User: The target is a Nif11 domain-containing protein from Xanthomonadaceae.

Target sequence: MSEETNGGPQPLPAGVVDRLLDLLSSDDAFRDLFSSDPASALAQVGHHADATGLAQLGQRLAVQQLAPKETIAAARDEIRASLTSGLSMQPIQLDTGGTTN

Starting binder: DSNLSKKEKKILIKRLMVQLIILMVKIFIYEDEKIKIKKKMKKKKKKTKKSKKRIKFLKKHIKIYEKNWKSAQKELNKLQKELQ

Advisor: Every structure and binding change described here is a computational prediction, not a measurement.

User: What does Leu4→Phe/Asp32→Phe/Glu75→Arg do to the binder?

Advisor: Predicted affinity stays about level, so the start remains the working design. Binder Phe32 trades aspartate's hydrogen bond to the target's Asp50 backbone for a largely nonpolar patch including Ala39, Leu42 and Leu54. In a binder loop, Phe4 reaches target Asp95 and Thr96, while Arg75 hardly engages. Contacts lost by binder Ile27, Ile29 and Tyr30 may offset these gains.

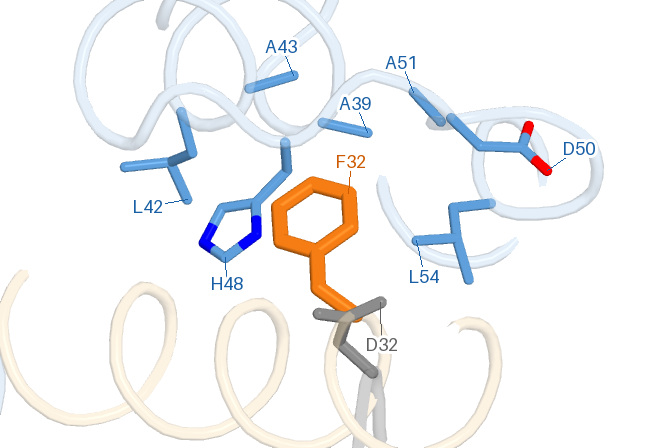
Asp32→Phe, with the old side chain gray, the new one orange, and target residues including Ala39, Leu42 and Leu54 blue. Only one of the repeated predictions is pictured each time, with dashes for its possible hydrogen bonds; the text counts only contacts that most of the models share.

User: How about Met17→Gln/Ile29→Leu/Asp32→Glu/Tyr65→Phe?

Advisor: This mutant comes out ahead in the prediction and becomes the working design. On the binder's first helix, the longer Glu32 hydrogen-bonds to target His47 instead of the Asp50 backbone, while Gln17 and Leu29 keep their predecessors' partners. On the second helix, Phe65 gives up a hydrogen bond to target Met89 and rests against Gln90 and Pro91. Binder Glu31 also gains a salt bridge with target Arg60. No single swap can take the credit.

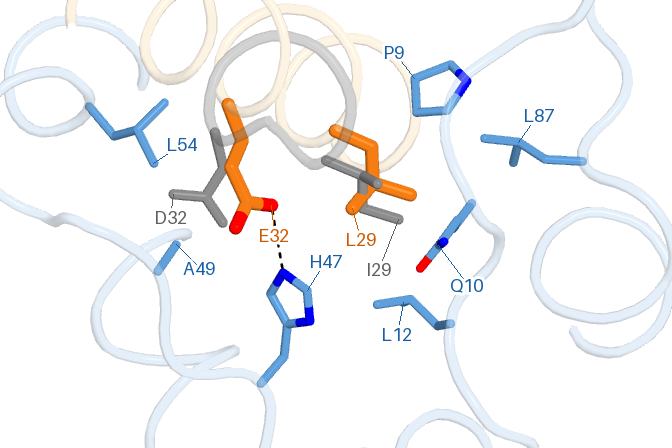
Asp32→Glu and Ile29→Leu near target Pro9, Leu12, His47, Ala49 and Leu54.

User: And Met24→Thr/Arg54→Lys/Lys70→Arg?

Advisor: Predicted binding is about the same, and the swaps are dropped. Binder Thr24 keeps methionine's contacts with target Phe34, Pro38 and Leu61. Lys54 still meets target Gly7 but lacks arginine's hydrogen bond to its backbone, and position 70 has no steady partner either way.

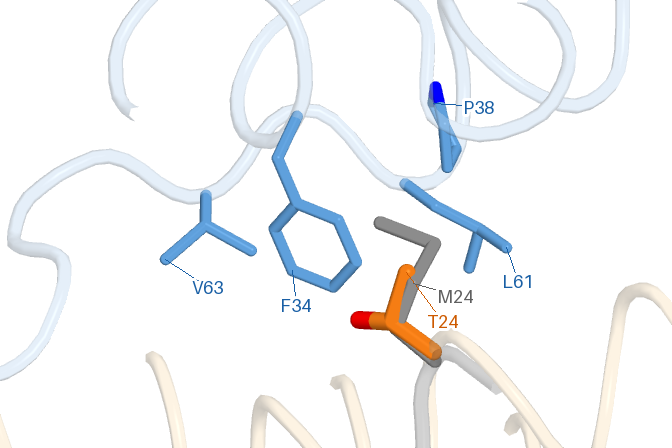
Met24→Thr beside target Phe34, Pro38, Leu61 and Val63.

User: What happens with Ile21→Val/Val25→Phe/Glu33→Gln?

Advisor: Predicted affinity hardly moves, so the working design stands. The binder's larger Phe25 adds target Leu20 and Leu24, and Gln33 settles against target Pro9. However, the shorter Val21 leaves target Phe34, Leu66 and Ile72 for Ile79. Hydrophobic contact seems redistributed rather than improved.

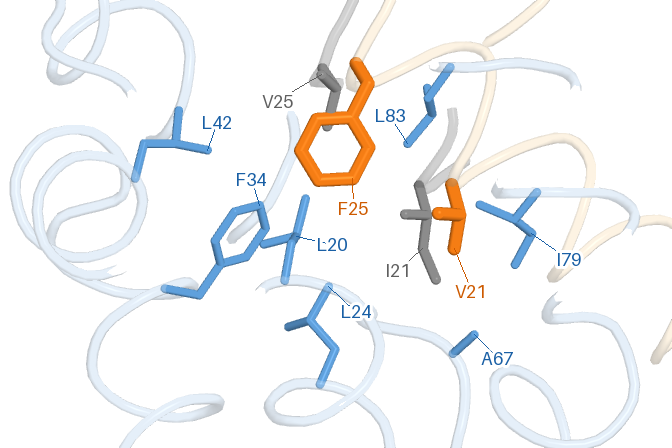
Val25→Phe and Ile21→Val among target Leu20, Leu24, Phe34, Ile79 and Leu83.

User: What about Asn3→Thr/Glu31→Arg/Glu66→Arg?

Advisor: The prediction is roughly a tie, and nothing carries forward. Both binder glutamates lose their salt bridges to target Arg60: Arg31 lies against target Leu57, and Arg66 puts a like charge near Arg60. Position 3 stays unengaged. That chemistry looks unfavorable, so the contacts do not explain the tie.

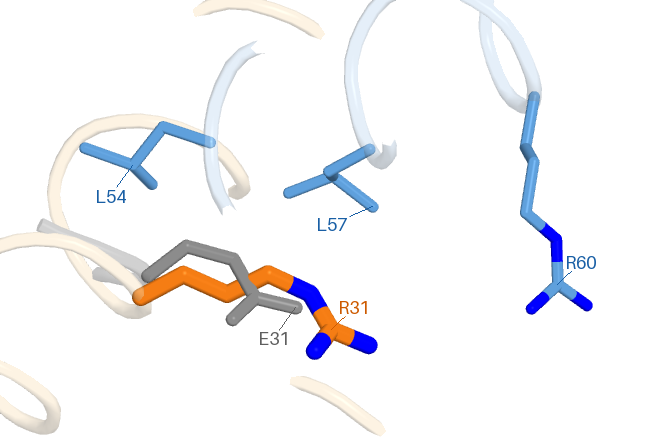
Glu31→Arg near target Leu54, Leu57 and Arg60.

User: How does Val18→Thr/Tyr30→Arg/Glu75→Asp fare?

Advisor: It comes out about even in the prediction and is set aside. Binder Thr18 keeps target Ile79 but loses Ala75, and Arg30 keeps target Pro9 but loses the ring's contacts with Gly8 and Met89. Position 75 stays free. New contacts from binder Val25 and Leu29 may compensate.

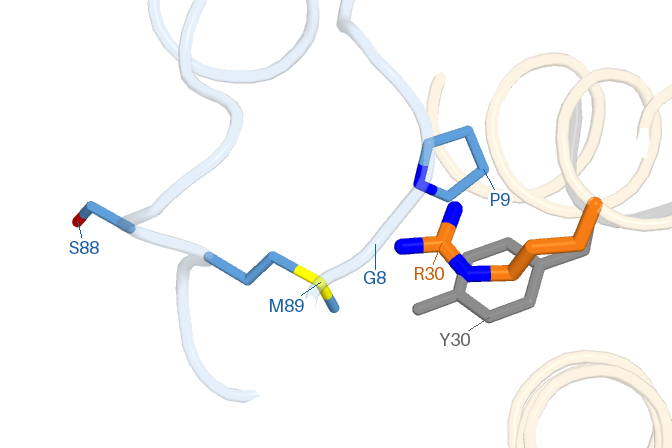
Tyr30→Arg with target Gly8, Pro9, Ser88 and Met89.

User: And Ile35→His alone?

Advisor: Predicted affinity is essentially unchanged, so Ile35 stays. Isoleucine touches target Gly53 and Leu54, whereas histidine loses Leu54 and hydrogen-bonds to the Gly53 backbone. It looks like an even exchange of nonpolar for polar contact.

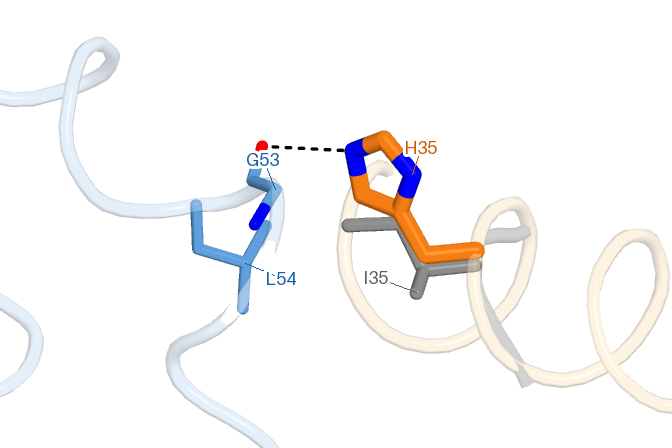
Ile35→His beside target Gly53 and Leu54.

User: What does Asn3→Thr/Ile22→Val/Ile35→His give?

Advisor: Similar predicted binding, leaving the working design in place. Binder Val22 keeps target Ser82 and exchanges Ile79 for Leu83, one aliphatic partner for another. His35 again loses target Leu54, this time hydrogen-bonding to Asp50, and Thr3 finds no lasting partner.

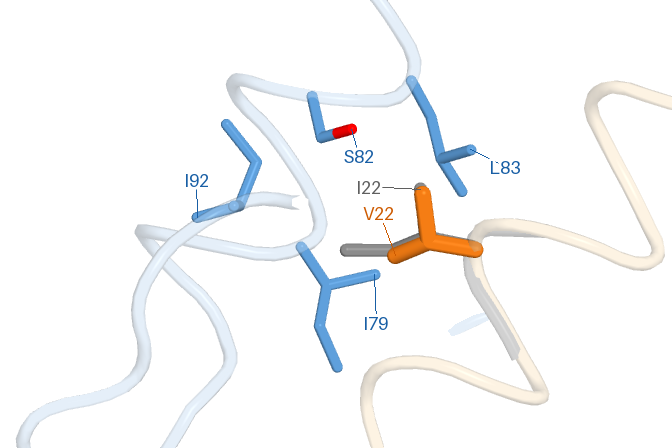
Ile22→Val near target Ile79, Ser82 and Leu83.

User: How about Val18→Ala/Gln19→Tyr/Ile22→Val/Lys39→Gln?

Advisor: Predicted affinity holds about steady, and the mutant is not kept. Binder Tyr19 lies against target Met89 and Leu94, where glutamine only skims the surface, and Val22 adds target Leu83 and Met89. Perhaps balancing this, Ala18 loses target Ala75, and neutral Gln39 forfeits the salt bridge to target Asp50.

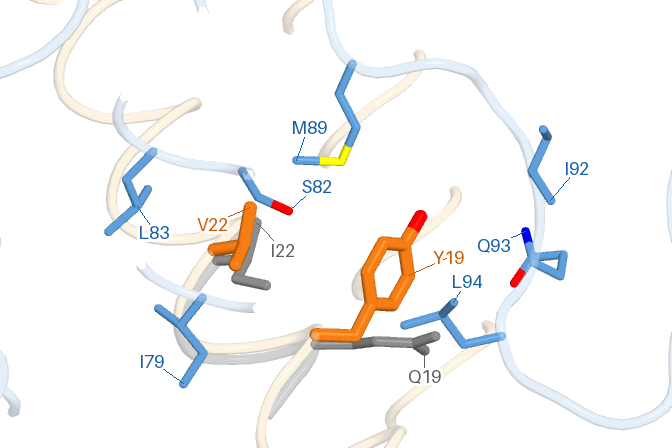
Ile22→Val and Gln19→Tyr with target Ile79, Ser82, Leu83, Met89 and Leu94.

User: And Val25→Ala/Glu32→Asp/Phe57→Tyr?

Advisor: Predicted affinity falls, so these swaps are discarded. Binder Ala25 keeps target Leu83 but no longer reaches Phe34, and Asp32 returns from target His47 to the Asp50 backbone. Tyr57 adds a hydrogen bond to the backbone of target Asn6. Shortening the two first-helix side chains plausibly costs more than that bond supplies, though neither is tested alone.

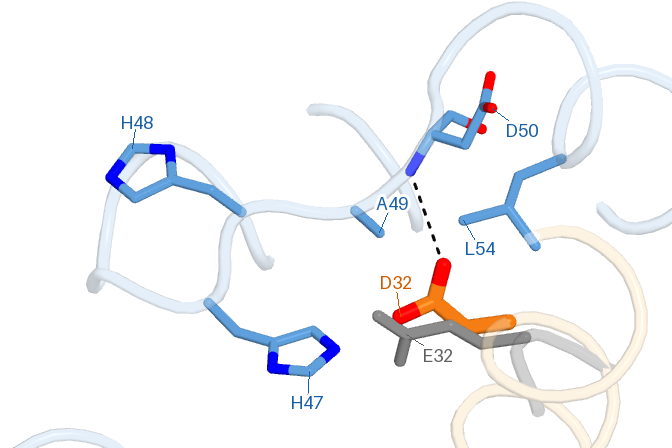
Glu32→Asp near target His47, Ala49, Asp50 and Leu54.

User: What happens with Ile22→Met/Glu31→Asp/Glu32→Ile/Arg54→Met?

Advisor: Predicted binding is far weaker, and the working design stays. Binder Met22 spreads onto target Glu78 and Met89, but polar links disappear. The shorter Asp31 misses target Arg60, and the nonpolar Ile32 and Met54 side chains cannot hydrogen-bond to target His47 and Gly7. Other mutants lose each link without a clear penalty, so their combined loss may be what matters.

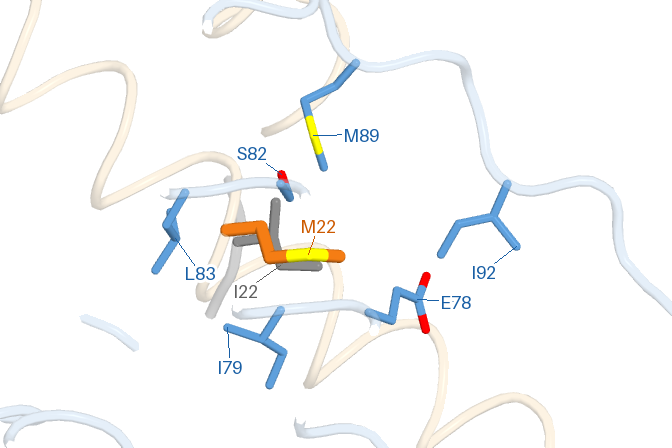
Ile22→Met among target Glu78, Ile79, Ser82 and Met89.

User: What about Asn3→Leu/Gln19→Glu/Leu29→Arg/Glu75→Gln?

Advisor: There is little change in predicted affinity, and no swap is retained. Binder Arg29 preserves leucine's contacts with target Pro9 and Leu12, adds Met89, and hydrogen-bonds to His47 and the Gln10 backbone. The other new residues have no steady partners. Meanwhile binder Val25 loses target Phe34 and Glu31 loses its salt bridge, possibly cancelling the gain.

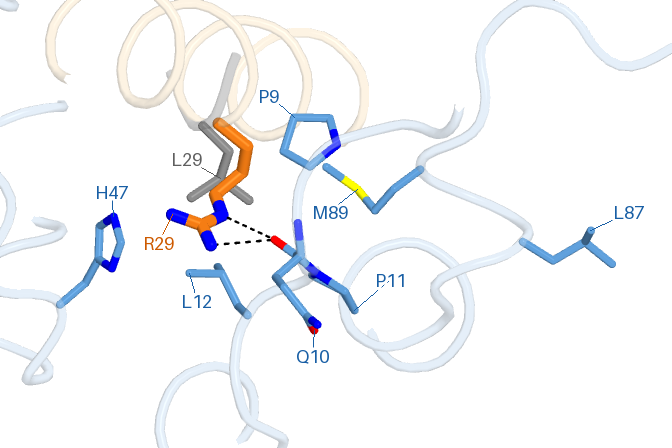
Leu29→Arg with target Pro9, Gln10, Leu12, His47 and Met89.

User: And Met24→Thr alone?

Advisor: Predicted affinity rises, making this the working design. Threonine keeps target Phe34 and Pro38 while releasing Leu61, and binder Arg15 gains a salt bridge with target Glu78. A compact side chain may fit this spot more easily than a long, flexible methionine. The earlier tie suggests that Arg54→Lys/Lys70→Arg masks the benefit.

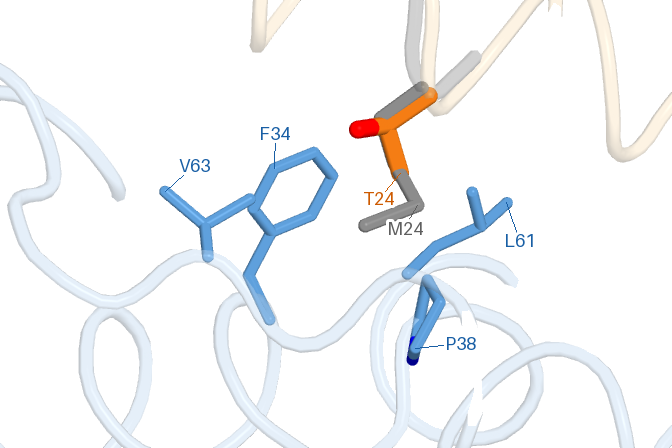
Met24→Thr near target Phe34, Pro38, Leu61 and Val63.

User: How does Ile11→Asn/Val25→Ile/Phe57→Gln/Gln80→Ser compare?

Advisor: It roughly matches the working design in the prediction and is not adopted. Binder Ile25 meets target Phe34 and Leu83 just as valine does, and Ser80 preserves the hydrogen bond to target Gln65. Gln57 only grazes target Asn6 and Gly7, where the phenyl ring sits closely. Position 11 remains off the interface.

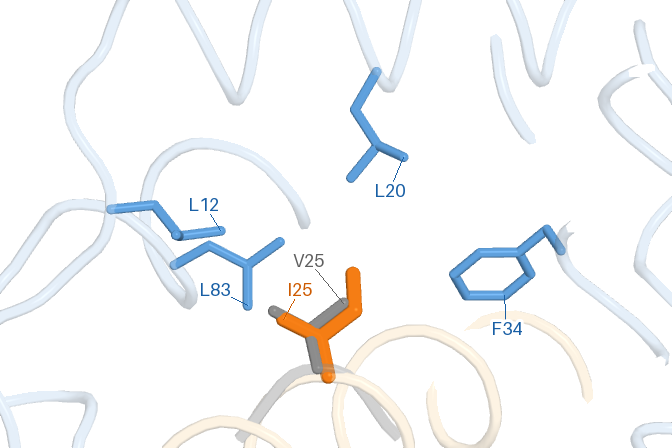
Val25→Ile among target Leu12, Leu20, Phe34 and Leu83.

User: What does Lys38→Gln do?

Advisor: Predicted binding is much the same, so Lys38 remains. Neither side chain contacts the target steadily, which probably explains why removing the charge matters little.

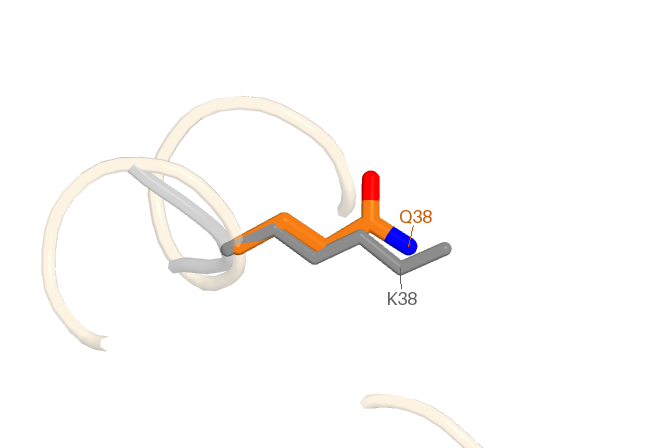
Lys38→Gln, with no target residue close enough to draw.

User: How about Ile21→Tyr/Phe28→Leu/Arg54→Asn/Asn77→Gly?

Advisor: This mutant comes out behind in the prediction and is dropped. Binder Tyr21 exchanges target Leu66 for Leu24 and Ala67, hydrogen-bonding to the latter's backbone. Leu28 gains target Pro38 but loses Ala49 and Leu54, and Asn54 lacks the hydrogen bond to target Gly7. Gly77 gives up only a faint contact, though glycine can destabilize a helix. Any of these could contribute.

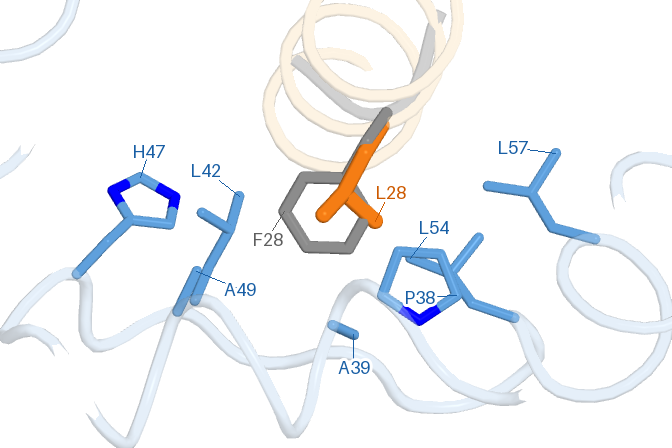
Phe28→Leu near target Pro38, Ala39, Leu42, Ala49, Leu54 and Leu57.

User: And Arg15→Tyr/Glu33→Tyr/Leu58→Lys/Trp69→Leu?

Advisor: Predicted affinity decreases, so the working design holds. The binder's broad Trp69 ring covers target Leu61, Ala62 and Val63, whereas leucine merely brushes Leu61. Tyr15 loses the salt bridge to target Glu78. Tyr33 and Lys58 add hydrogen bonds to the target backbone from Thr5 to Gly7, apparently too little to compensate.

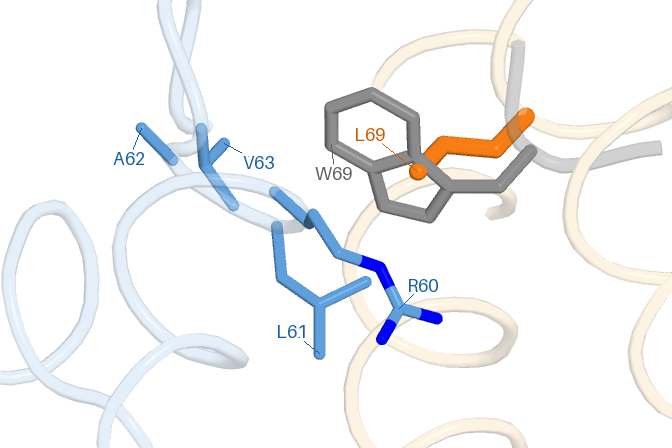
Trp69→Leu beside target Arg60, Leu61, Ala62 and Val63.

User: What about Phe28→Ile/Phe57→Met/Gln80→Ser?

Advisor: Predicted binding is stronger, and all three swaps enter the working design. Binder Ile28 keeps target Ala39 and Leu42 and gains Pro38, leaving Ala49, Leu54 and Leu57, while binder Val25 now reaches Leu42 too. Met57 keeps target Gly7 but loses Asn6, and Ser80 still hydrogen-bonds to target Gln65. Isoleucine's shape may seat the helix better, but it is not tested alone, and the mutant containing Leu28 cautions against crediting smaller size by itself.

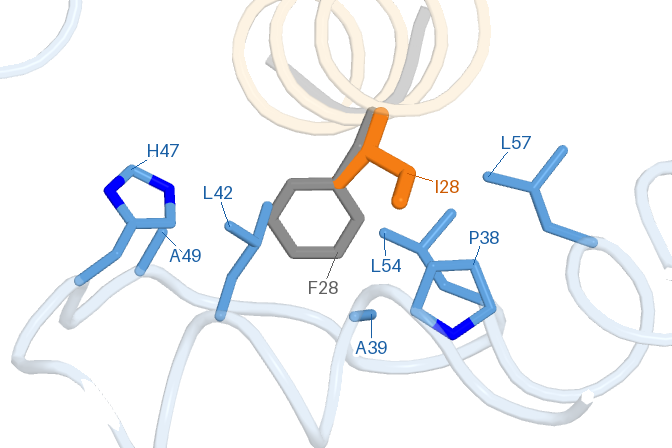
Phe28→Ile near target Pro38, Ala39, Leu42, Ala49, Leu54 and Leu57.

User: How does Ile27→Tyr/Glu31→Asp/Lys39→Gln/Lys60→Glu fare?

Advisor: Predicted affinity falls, and the swaps are left out. Binder Tyr27 keeps target Leu61 and adds Leu57, but Asp31 and Gln39 lose the salt bridges to target Arg60 and Asp50, respectively. Binder position 60 stays unengaged. Each bridge is dispensable in an earlier mutant, so losing both may be the problem, although the bulky tyrosine could also contribute.

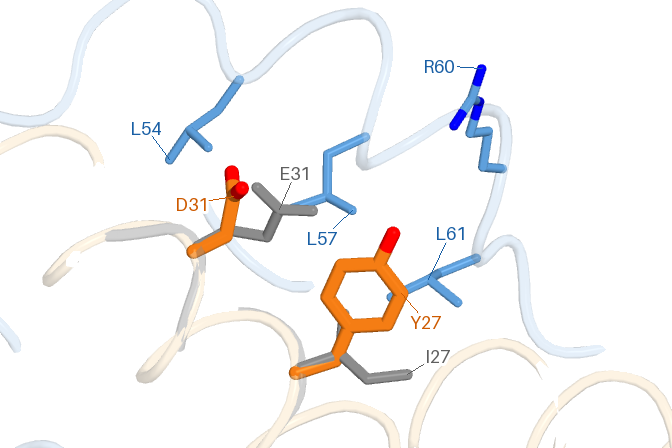
Ile27→Tyr and Glu31→Asp with target Leu54, Leu57, Arg60 and Leu61.

User: Which design is best overall?

Advisor: The one carrying Met17→Gln/Met24→Thr/Phe28→Ile/Ile29→Leu/Asp32→Glu/Phe57→Met/Tyr65→Phe/Gln80→Ser. Its predicted binding is far stronger than the start's, and its interface is modelled with confidence.

Final binder: DSNLSKKEKKILIKRLQVQLIILTVKIILYEEEKIKIKKKMKKKKKKTKKSKKRIKMLKKHIKIFEKNWKSAQKELNKLSKELQ

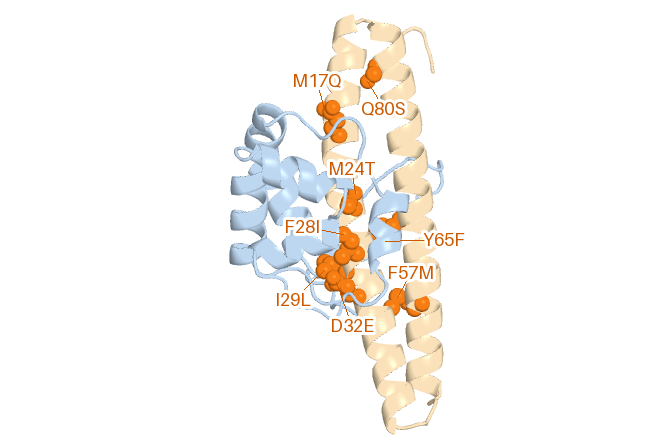
The final complex, with the target pale blue, the binder pale orange, and side chains that differ from the start as orange spheres.

User: What does this target want from a binder?

Advisor: The predictions favor a first helix with compact, mostly nonpolar side chains. Binder Val18, Ile21, Ile22, Thr24, Val25 and Ile28 cover the target's hydrophobic surface around Phe34, Pro38, Leu42, Ile72, Ile79 and Leu83. Of the retained swaps, only Met24→Thr shows its benefit alone. On the second helix, a large aromatic at 69 appears to suit target Leu61 to Val63.

Around that core, they favor long charged side chains: binder Glu31 reaching target Arg60, Glu32 reaching target His47, Lys39 reaching target Asp50, and Arg54 reaching the target's Gly7 backbone. They argue against removing several of these links together. Alanine at binder position 25, leucine at 69, and tyrosine at 21 alongside glycine at 77 also merit caution, though each appears only with other swaps. Extra bulk or additional hydrogen bonds do not reliably raise predicted affinity.